# Nanobody variants against an HTH arsR-type protein

The target is an HTH arsR-type domain-containing protein from Actinomycetota.

Target sequence: MMDPDFDEFLHVPARLSVVALLAPADWVEFGFVRDAVDTSDSALSKQVSALADAGYVEVRKTRNRTGRHTHLRLTPHGRQAFQRHASALERIVAAARMPLE

Starting nanobody, numbered sequentially along the chain: EVQLLESGGGEVQPGGSLRLSCAASGFAISKGFVSWYRQAPGKQREWVSTINPNGKIYYAESVKGRFTISRDNAKNTLYLQMSSLRAEDTAVYYCATIPRASVLAFLIGLKQYWGQGTLVTVKP

Backbone model:
Amino acid sequence: MMDPDFDEFLHVPARLSVVALLAPADWVEFGFVRDAVDTSDSALSKQVSALADAGYVEVRKTRNRTGRHTHLRLTPHGRQAFQRHASALERIVAAARMPLE
Amino acid sequence: EVQLLESGGGEVQPGGSLRLSCAASGFAISKGFVSWYRQAPGKQREWVSTINPNGKIYYAESVKGRFTISRDNAKNTLYLQMSSLRAEDTAVYYCATIPRASVLAFLIGLKQYWGQGTLVTVKP
């Protein structure tokens, strides 16, 4: 039986990494996220756009003398979806650790 | 085995300075992403600053120009030099890490390791 908390949209490695990094905080700088998940500006932008279109991530852009700065955070909807998905993954991992017979 | 212990918090007047320390064990601080976060009562935790393994540094807009993150690899310690402190900087400050030694732990657990926090109070 498929776990009802399993979120196929979030279960994309690049997308899941971004969401998990954002989960413990409010606003996080784009460059830090890009470097921590070891990706490019364009690849991260694609994942952020997909997450924003799904209503999971909010984007804030600012401008100053050092240029443009983009910040990311999970919406309440995205945070809840990630929590449910993470719980489903934990159950899958727990099932794989069944005792040897 | 990854452990982080913050210190240096206390009370300070507006405009004052404090230096926070985070002693790390169980990994080499030079090989992880190491960060400061803070949480004021009743608010969401805020990311403050990160130093990457390659030495690149990021700051939240609210602290840029006032706070300086640094590390001492020989002492395995992360620092946050805070200056021009304001009432809105009052919070419990946490250090956190994604240790480089466990890339799969990052992907699978997507887990940062956290210290217990140190309280900074900026009095009116």

All structures and changes in binding described here are computed predictions, not measurements.

## 1. N52Y and K56N

In the binder's CDR2, N52 hydrogen-bonds to target D35, and K56 lies near the similarly charged target R34. Is the N52Y/K56N variant a predicted upgrade or downgrade for binding?

Result: A large downgrade. The variant has no reliable docked position. Tyrosine may be too bulky to replace asparagine, but the two effects are not separated here.

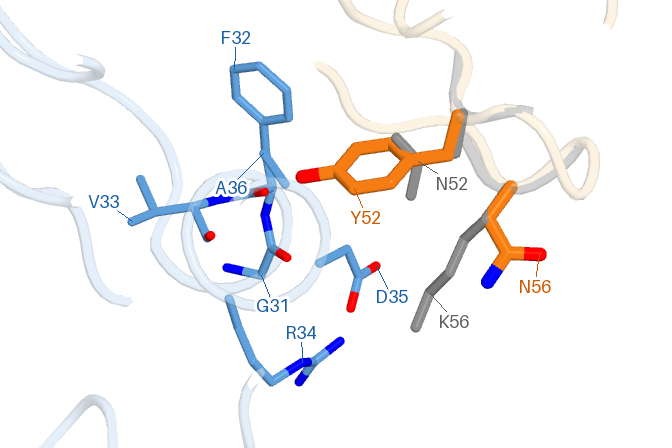
N52Y and K56N, laid onto the reference pose near target R34 and D35, with old side chains gray, new ones orange and target residues blue. Each close-up shows one of several predicted models, with close polar atoms joined by dashes; the discussion ignores those that don't recur across predictions.

## 2. F33R and L110Y

Binder F33 (CDR1) rests against target F32, D35 and A36, while binder L110 (CDR3) grazes target F82. How is the F33R/L110Y variant expected to bind compared with the reference, the best design so far?

Result: Far more weakly, with its placement uncertain. A charged arginine may suit the nonpolar target F32 and A36 poorly, though either replacement could be responsible.

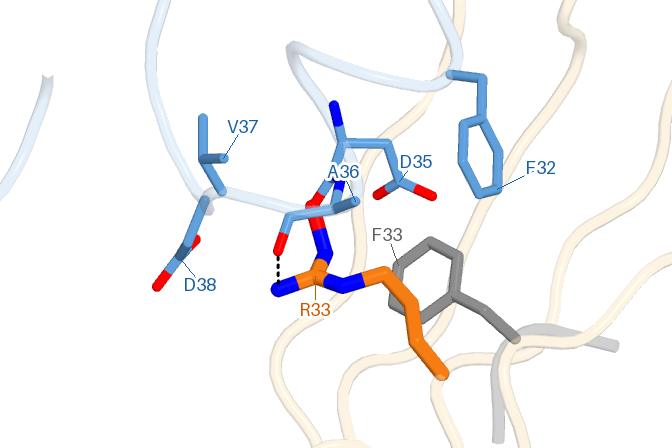
F33R beside target F32, D35 and A36.

## 3. K56N

Binder K56 puts a positive charge close to target R34. If K56N is introduced alone, does predicted binding go down?

Result: Yes, it drops, although N56 hydrogen-bonds to target D35. Lysine's attraction to that aspartate may outweigh its repulsion from R34. The loss is smaller than in variant 1, suggesting that N52Y adds harm there.

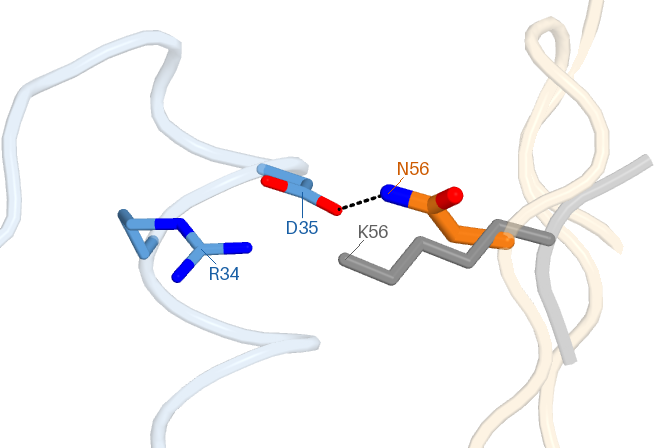
K56N beside target R34 and D35.

## 4. L110H

Binder L110 only brushes target F82. Is the effect of L110H on computed affinity enhancing, neutral or detrimental?

Result: Detrimental. H110 makes no lasting contact with the target. So faint a lost contact explains little, but the position may prefer a nonpolar side chain.

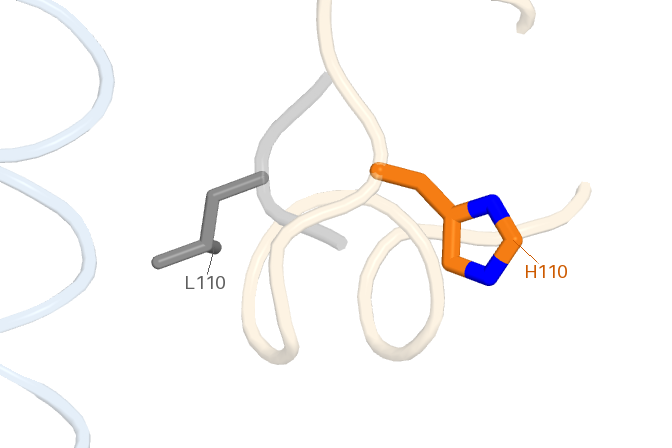
L110H, with the old binder laid onto the new pose and no target residue near enough to draw.

## 5. Y58V and L107P

Binder Y58 (CDR2) lies against target E29, G31 and F32, and hydrogen-bonds to R34, D35 and the G31 backbone. Binder L107 (CDR3) skims target S17. Is predicted binding enhanced by Y58V with L107P?

Result: No, greatly diminished, and no dependable complex emerges. Valine lacks tyrosine's reach and hydroxyl, while proline may distort CDR3.

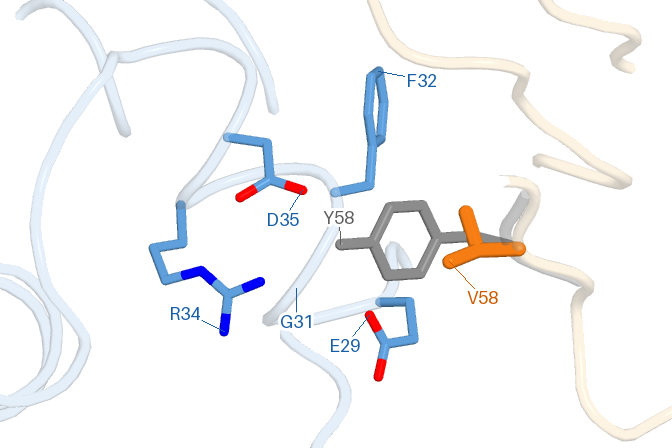
Y58V, laid onto the reference pose by target E29, G31, F32, R34 and D35.

## 6. F33M and Y58F

Binder F33 and Y58 both touch target F32, and Y58 also hydrogen-bonds to that helix. Is F33M with Y58F bad news for modelled binding?

Result: Yes, very bad news. The binder cannot be placed with confidence. Both side chains are hydrophobic, so the loss may reflect the missing ring at 33, the missing hydroxyl at 58, or both.

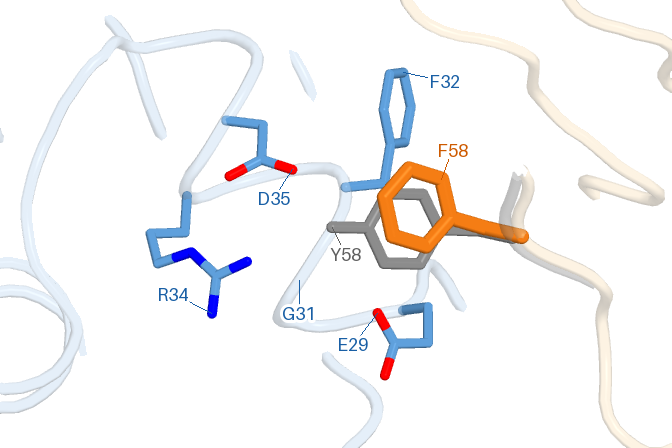
Y58F, laid onto the reference pose near target F32, R34 and D35.

## 7. F33E and T50M

Binder F33 and T50 (CDR2) both press against target F32. Is the F33E/T50M variant an upgrade or a downgrade for predicted binding?

Result: A steep downgrade, with no trustworthy docking. Glutamate could repel target D35, and methionine could crowd the space threonine fills.

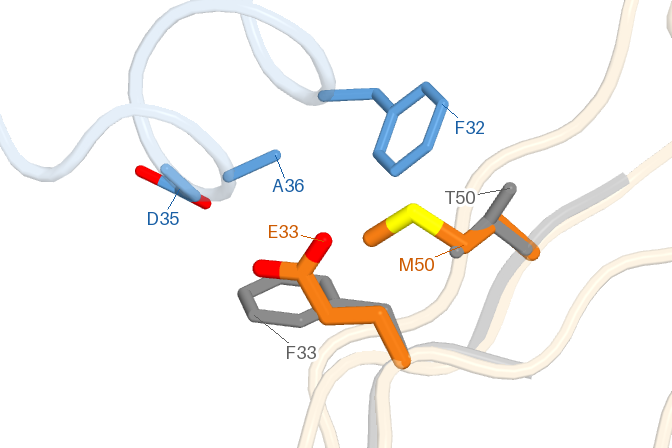
F33E and T50M, laid onto the reference pose by target F32, D35 and A36.

## 8. Y58W and L110T

Binder Y58 hydrogen-bonds to target G31, R34 and D35, while binder L110 just reaches target F82. How does the Y58W/L110T variant's predicted binding compare with the reference's?

Result: It is much weaker, and the bound arrangement is unresolved. Tryptophan probably cannot reproduce tyrosine's hydrogen bonds, and threonine offers less nonpolar surface than leucine. Either could matter.

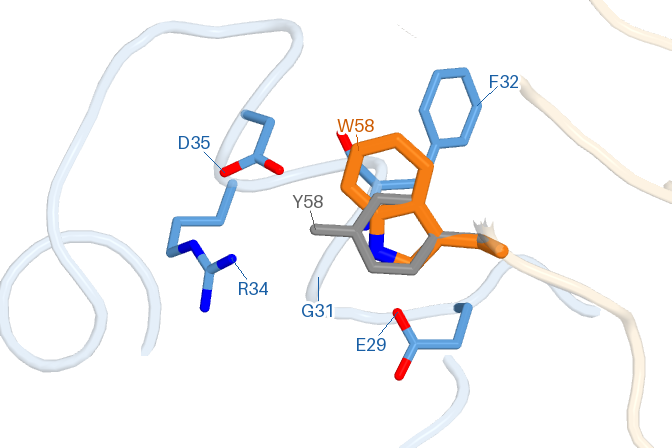
Y58W, laid onto the reference pose beside target G31, R34 and D35.

## 9. T50E and L107I

Binder T50 sits against target F32, and binder L107 lightly touches target S17. With T50E and L107I, does computed binding go down?

Result: Yes, it drops sharply, leaving no reliable pose. Burying a charge against target F32 is a plausible cause, though L107I may contribute.

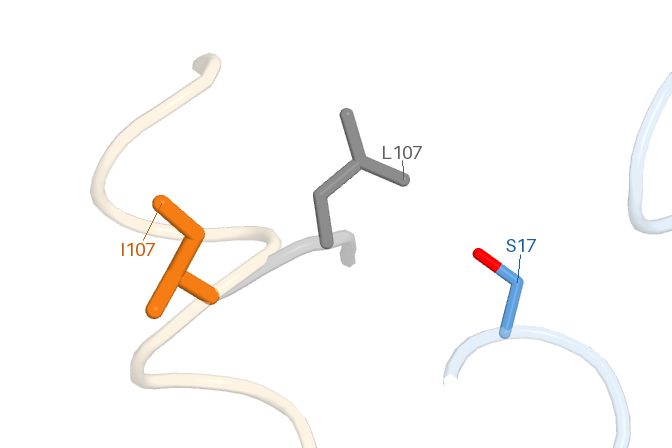
L107I beside target S17.

## 10. Q112F

Binder Q112 (CDR3) makes only glancing contact with target L21 and P24. Is Q112F enhancing, neutral or detrimental for predicted affinity?

Result: Enhancing, and this variant becomes the reference. F112 settles against target L21 and P24, whose hydrocarbon side chains probably suit a ring better than a polar amide. Elsewhere, binder F106 gains contact with target S17, while binder Y58 loses its hydrogen bond to the target G31 backbone.

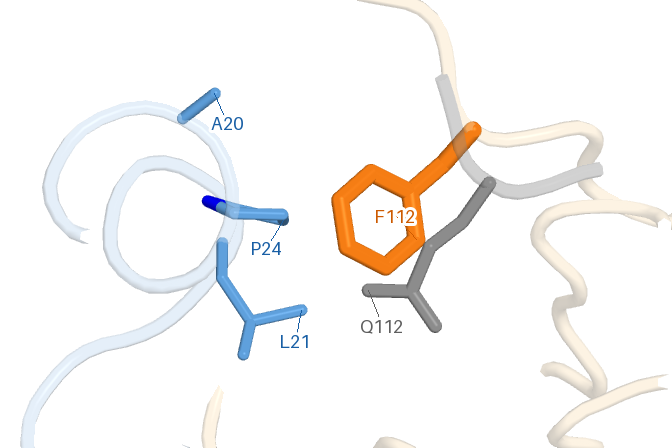
Q112F beside target A20, L21 and P24.

## 11. F33Y

The ring of binder F33 covers target F32, D35 and A36. Does F33Y enhance modelled binding?

Result: No, it is greatly diminished. Y33 still touches target F32 and A36 and hydrogen-bonds to the D35 backbone, so the contacts do not explain the loss. Accommodating the hydroxyl may cost more than its bond returns.

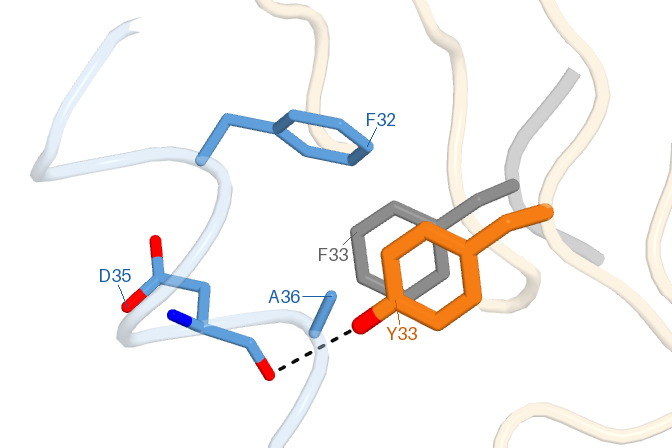
F33Y against target F32, D35 and A36.

## 12. T50M and F106T

Binder T50 contacts target F32, and binder F106 (CDR3) rests on target S17. Is T50M with F106T bad news for predicted binding?

Result: Yes, very bad news, and no convincing complex forms. Both variants containing T50M fare poorly, which fits crowding at 50, but losing the F106 ring could also be the cause.

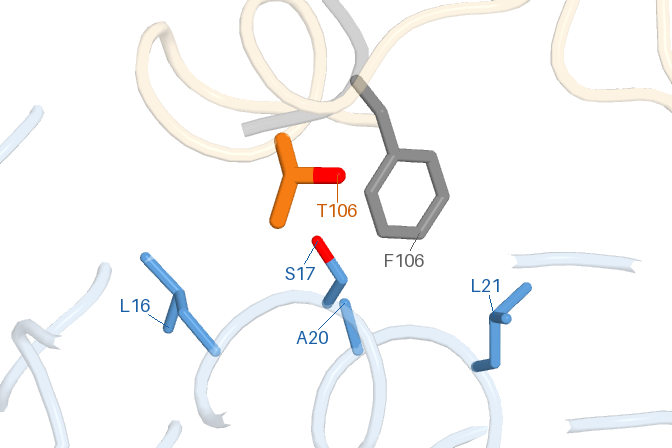
F106T near target L16, S17, A20 and L21.

## 13. F33V and Y113F

Binder F33 lies on target F32, D35 and A36, whereas binder Y113 (CDR3) has no consistent target contact. Is the F33V/Y113F variant a computed upgrade or downgrade for binding?

Result: A large downgrade. Neither new residue holds a target contact, and binder W47 and F106 lose their contacts with target V28 and S17, respectively. Valine is probably too short, though its effect is not separated from that of Y113F.

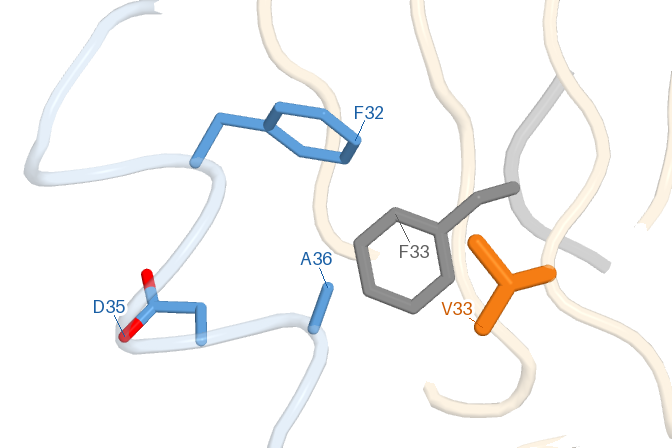
F33V near target F32, D35 and A36.

## 14. V103G and I108A

In the binder's CDR3, V103 grazes target P13 and I108 leans on target L100. How is the V103G/I108A variant expected to bind compared with the reference?

Result: More tightly, and both replacements join Q112F in the reference. G103 brushes target S17, and A108 has no stable target contact. These contacts do not explain the gain, although smaller residues might let the loop settle more easily.

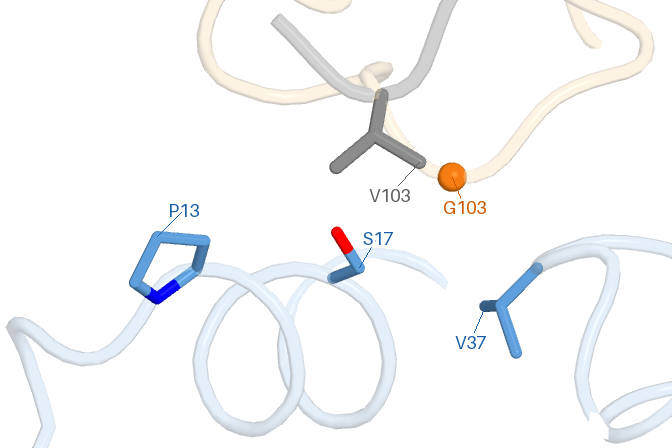
V103G near target P13, S17 and V37.

## 15. P99L and L110F

In the binder's CDR3, P99 makes no lasting target contact, and L110 now rests against target A20. If P99L and L110F are introduced, does predicted binding go down?

Result: No, it goes up, and both replacements are carried forward. F110 spans target S17, A20 and L21, and binder A108 gains a backbone hydrogen bond to target S17. The larger ring plausibly covers this helix better. L99 has no steady target partner, but removing proline could help by reshaping the loop.

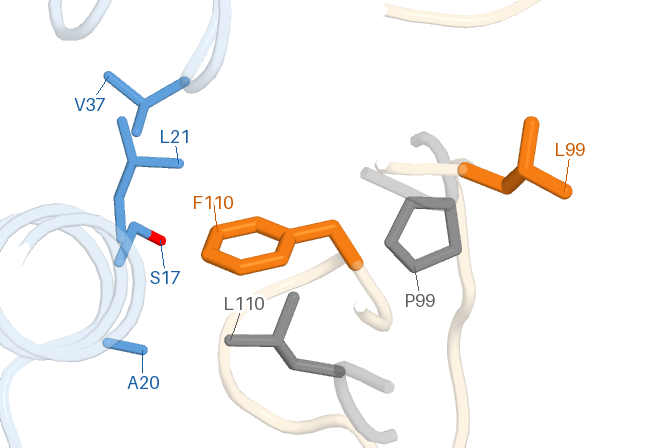
L110F and P99L near target S17, A20, L21 and V37, with the old binder laid onto the new pose.

## 16. R100P and A108V

In the binder's CDR3, R100 forms a salt bridge with target D38, and the A108 backbone hydrogen-bonds to target S17. Is R100P with A108V enhancing, neutral or detrimental for computed affinity?

Result: About neutral, so the reference stays. V108 keeps the hydrogen bond and adds contact with target L16 and A20, but P100 loses the salt bridge. Binder I98 also parts from target L21 and F32, and binder E61 from target H71. The gains and losses may cancel.

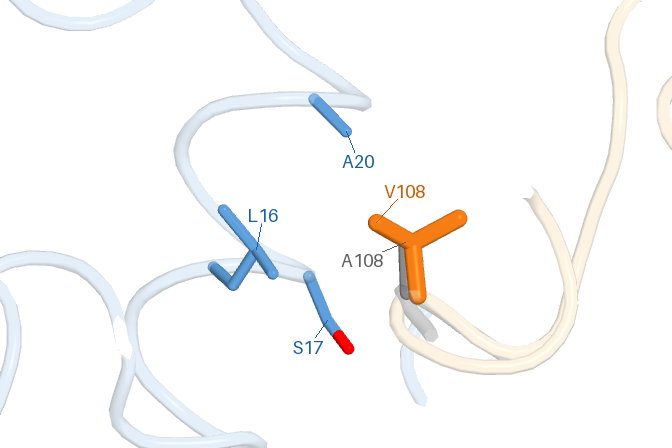
A108V beside target L16, S17 and A20.

## What the predictions favor

The best design is variant 15, carrying P99L, V103G, I108A, L110F and Q112F. It is predicted to bind far better than the starting nanobody, with a confidently modelled interface.

Final sequence: EVQLLESGGGEVQPGGSLRLSCAASGFAISKGFVSWYRQAPGKQREWVSTINPNGKIYYAESVKGRFTISRDNAKNTLYLQMSSLRAEDTAVYYCATILRASGLAFLAGFKFYWGQGTLVTVKP

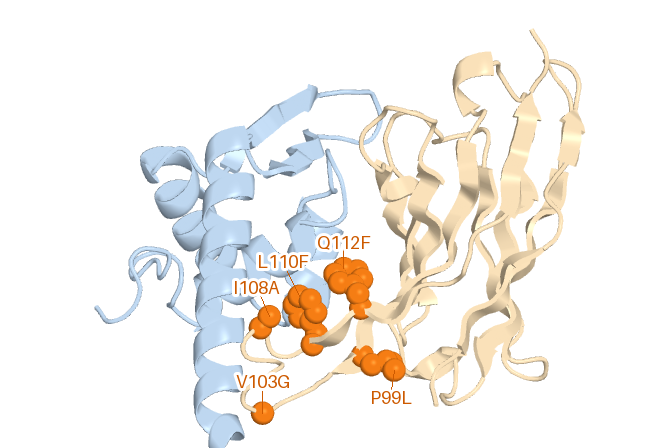
The final complex, with the target pale blue, the binder pale orange and side chains that differ from the start as orange spheres.

The predictions favor keeping binder F33, T50 and Y58 around target F32 and D35: an unsubstituted aromatic ring, a small uncharged side chain, and a ring with a hydrogen-bonding hydroxyl. Lysine is preferred to asparagine at binder 56, where it ends up in a salt bridge with target D35, while binder R100 pairs with target D38. Binder framework residues Y37, Q44, R45, W47 and W114 hold the target's P24–E29 loop, though no variant tests them.

All the predicted gains come from CDR3. They favor phenylalanine at binder 112, against target L21 and P24. With less certainty, because the replacements come in pairs, they also favor phenylalanine at 110 alongside leucine at 99, and small residues at 103 and 108.

The predictions argue against even an added hydroxyl at binder 33, and against histidine at 110. Paired replacements also suggest avoiding bulk or charge at 50, a large ring at 52, and the loss of tyrosine at 58.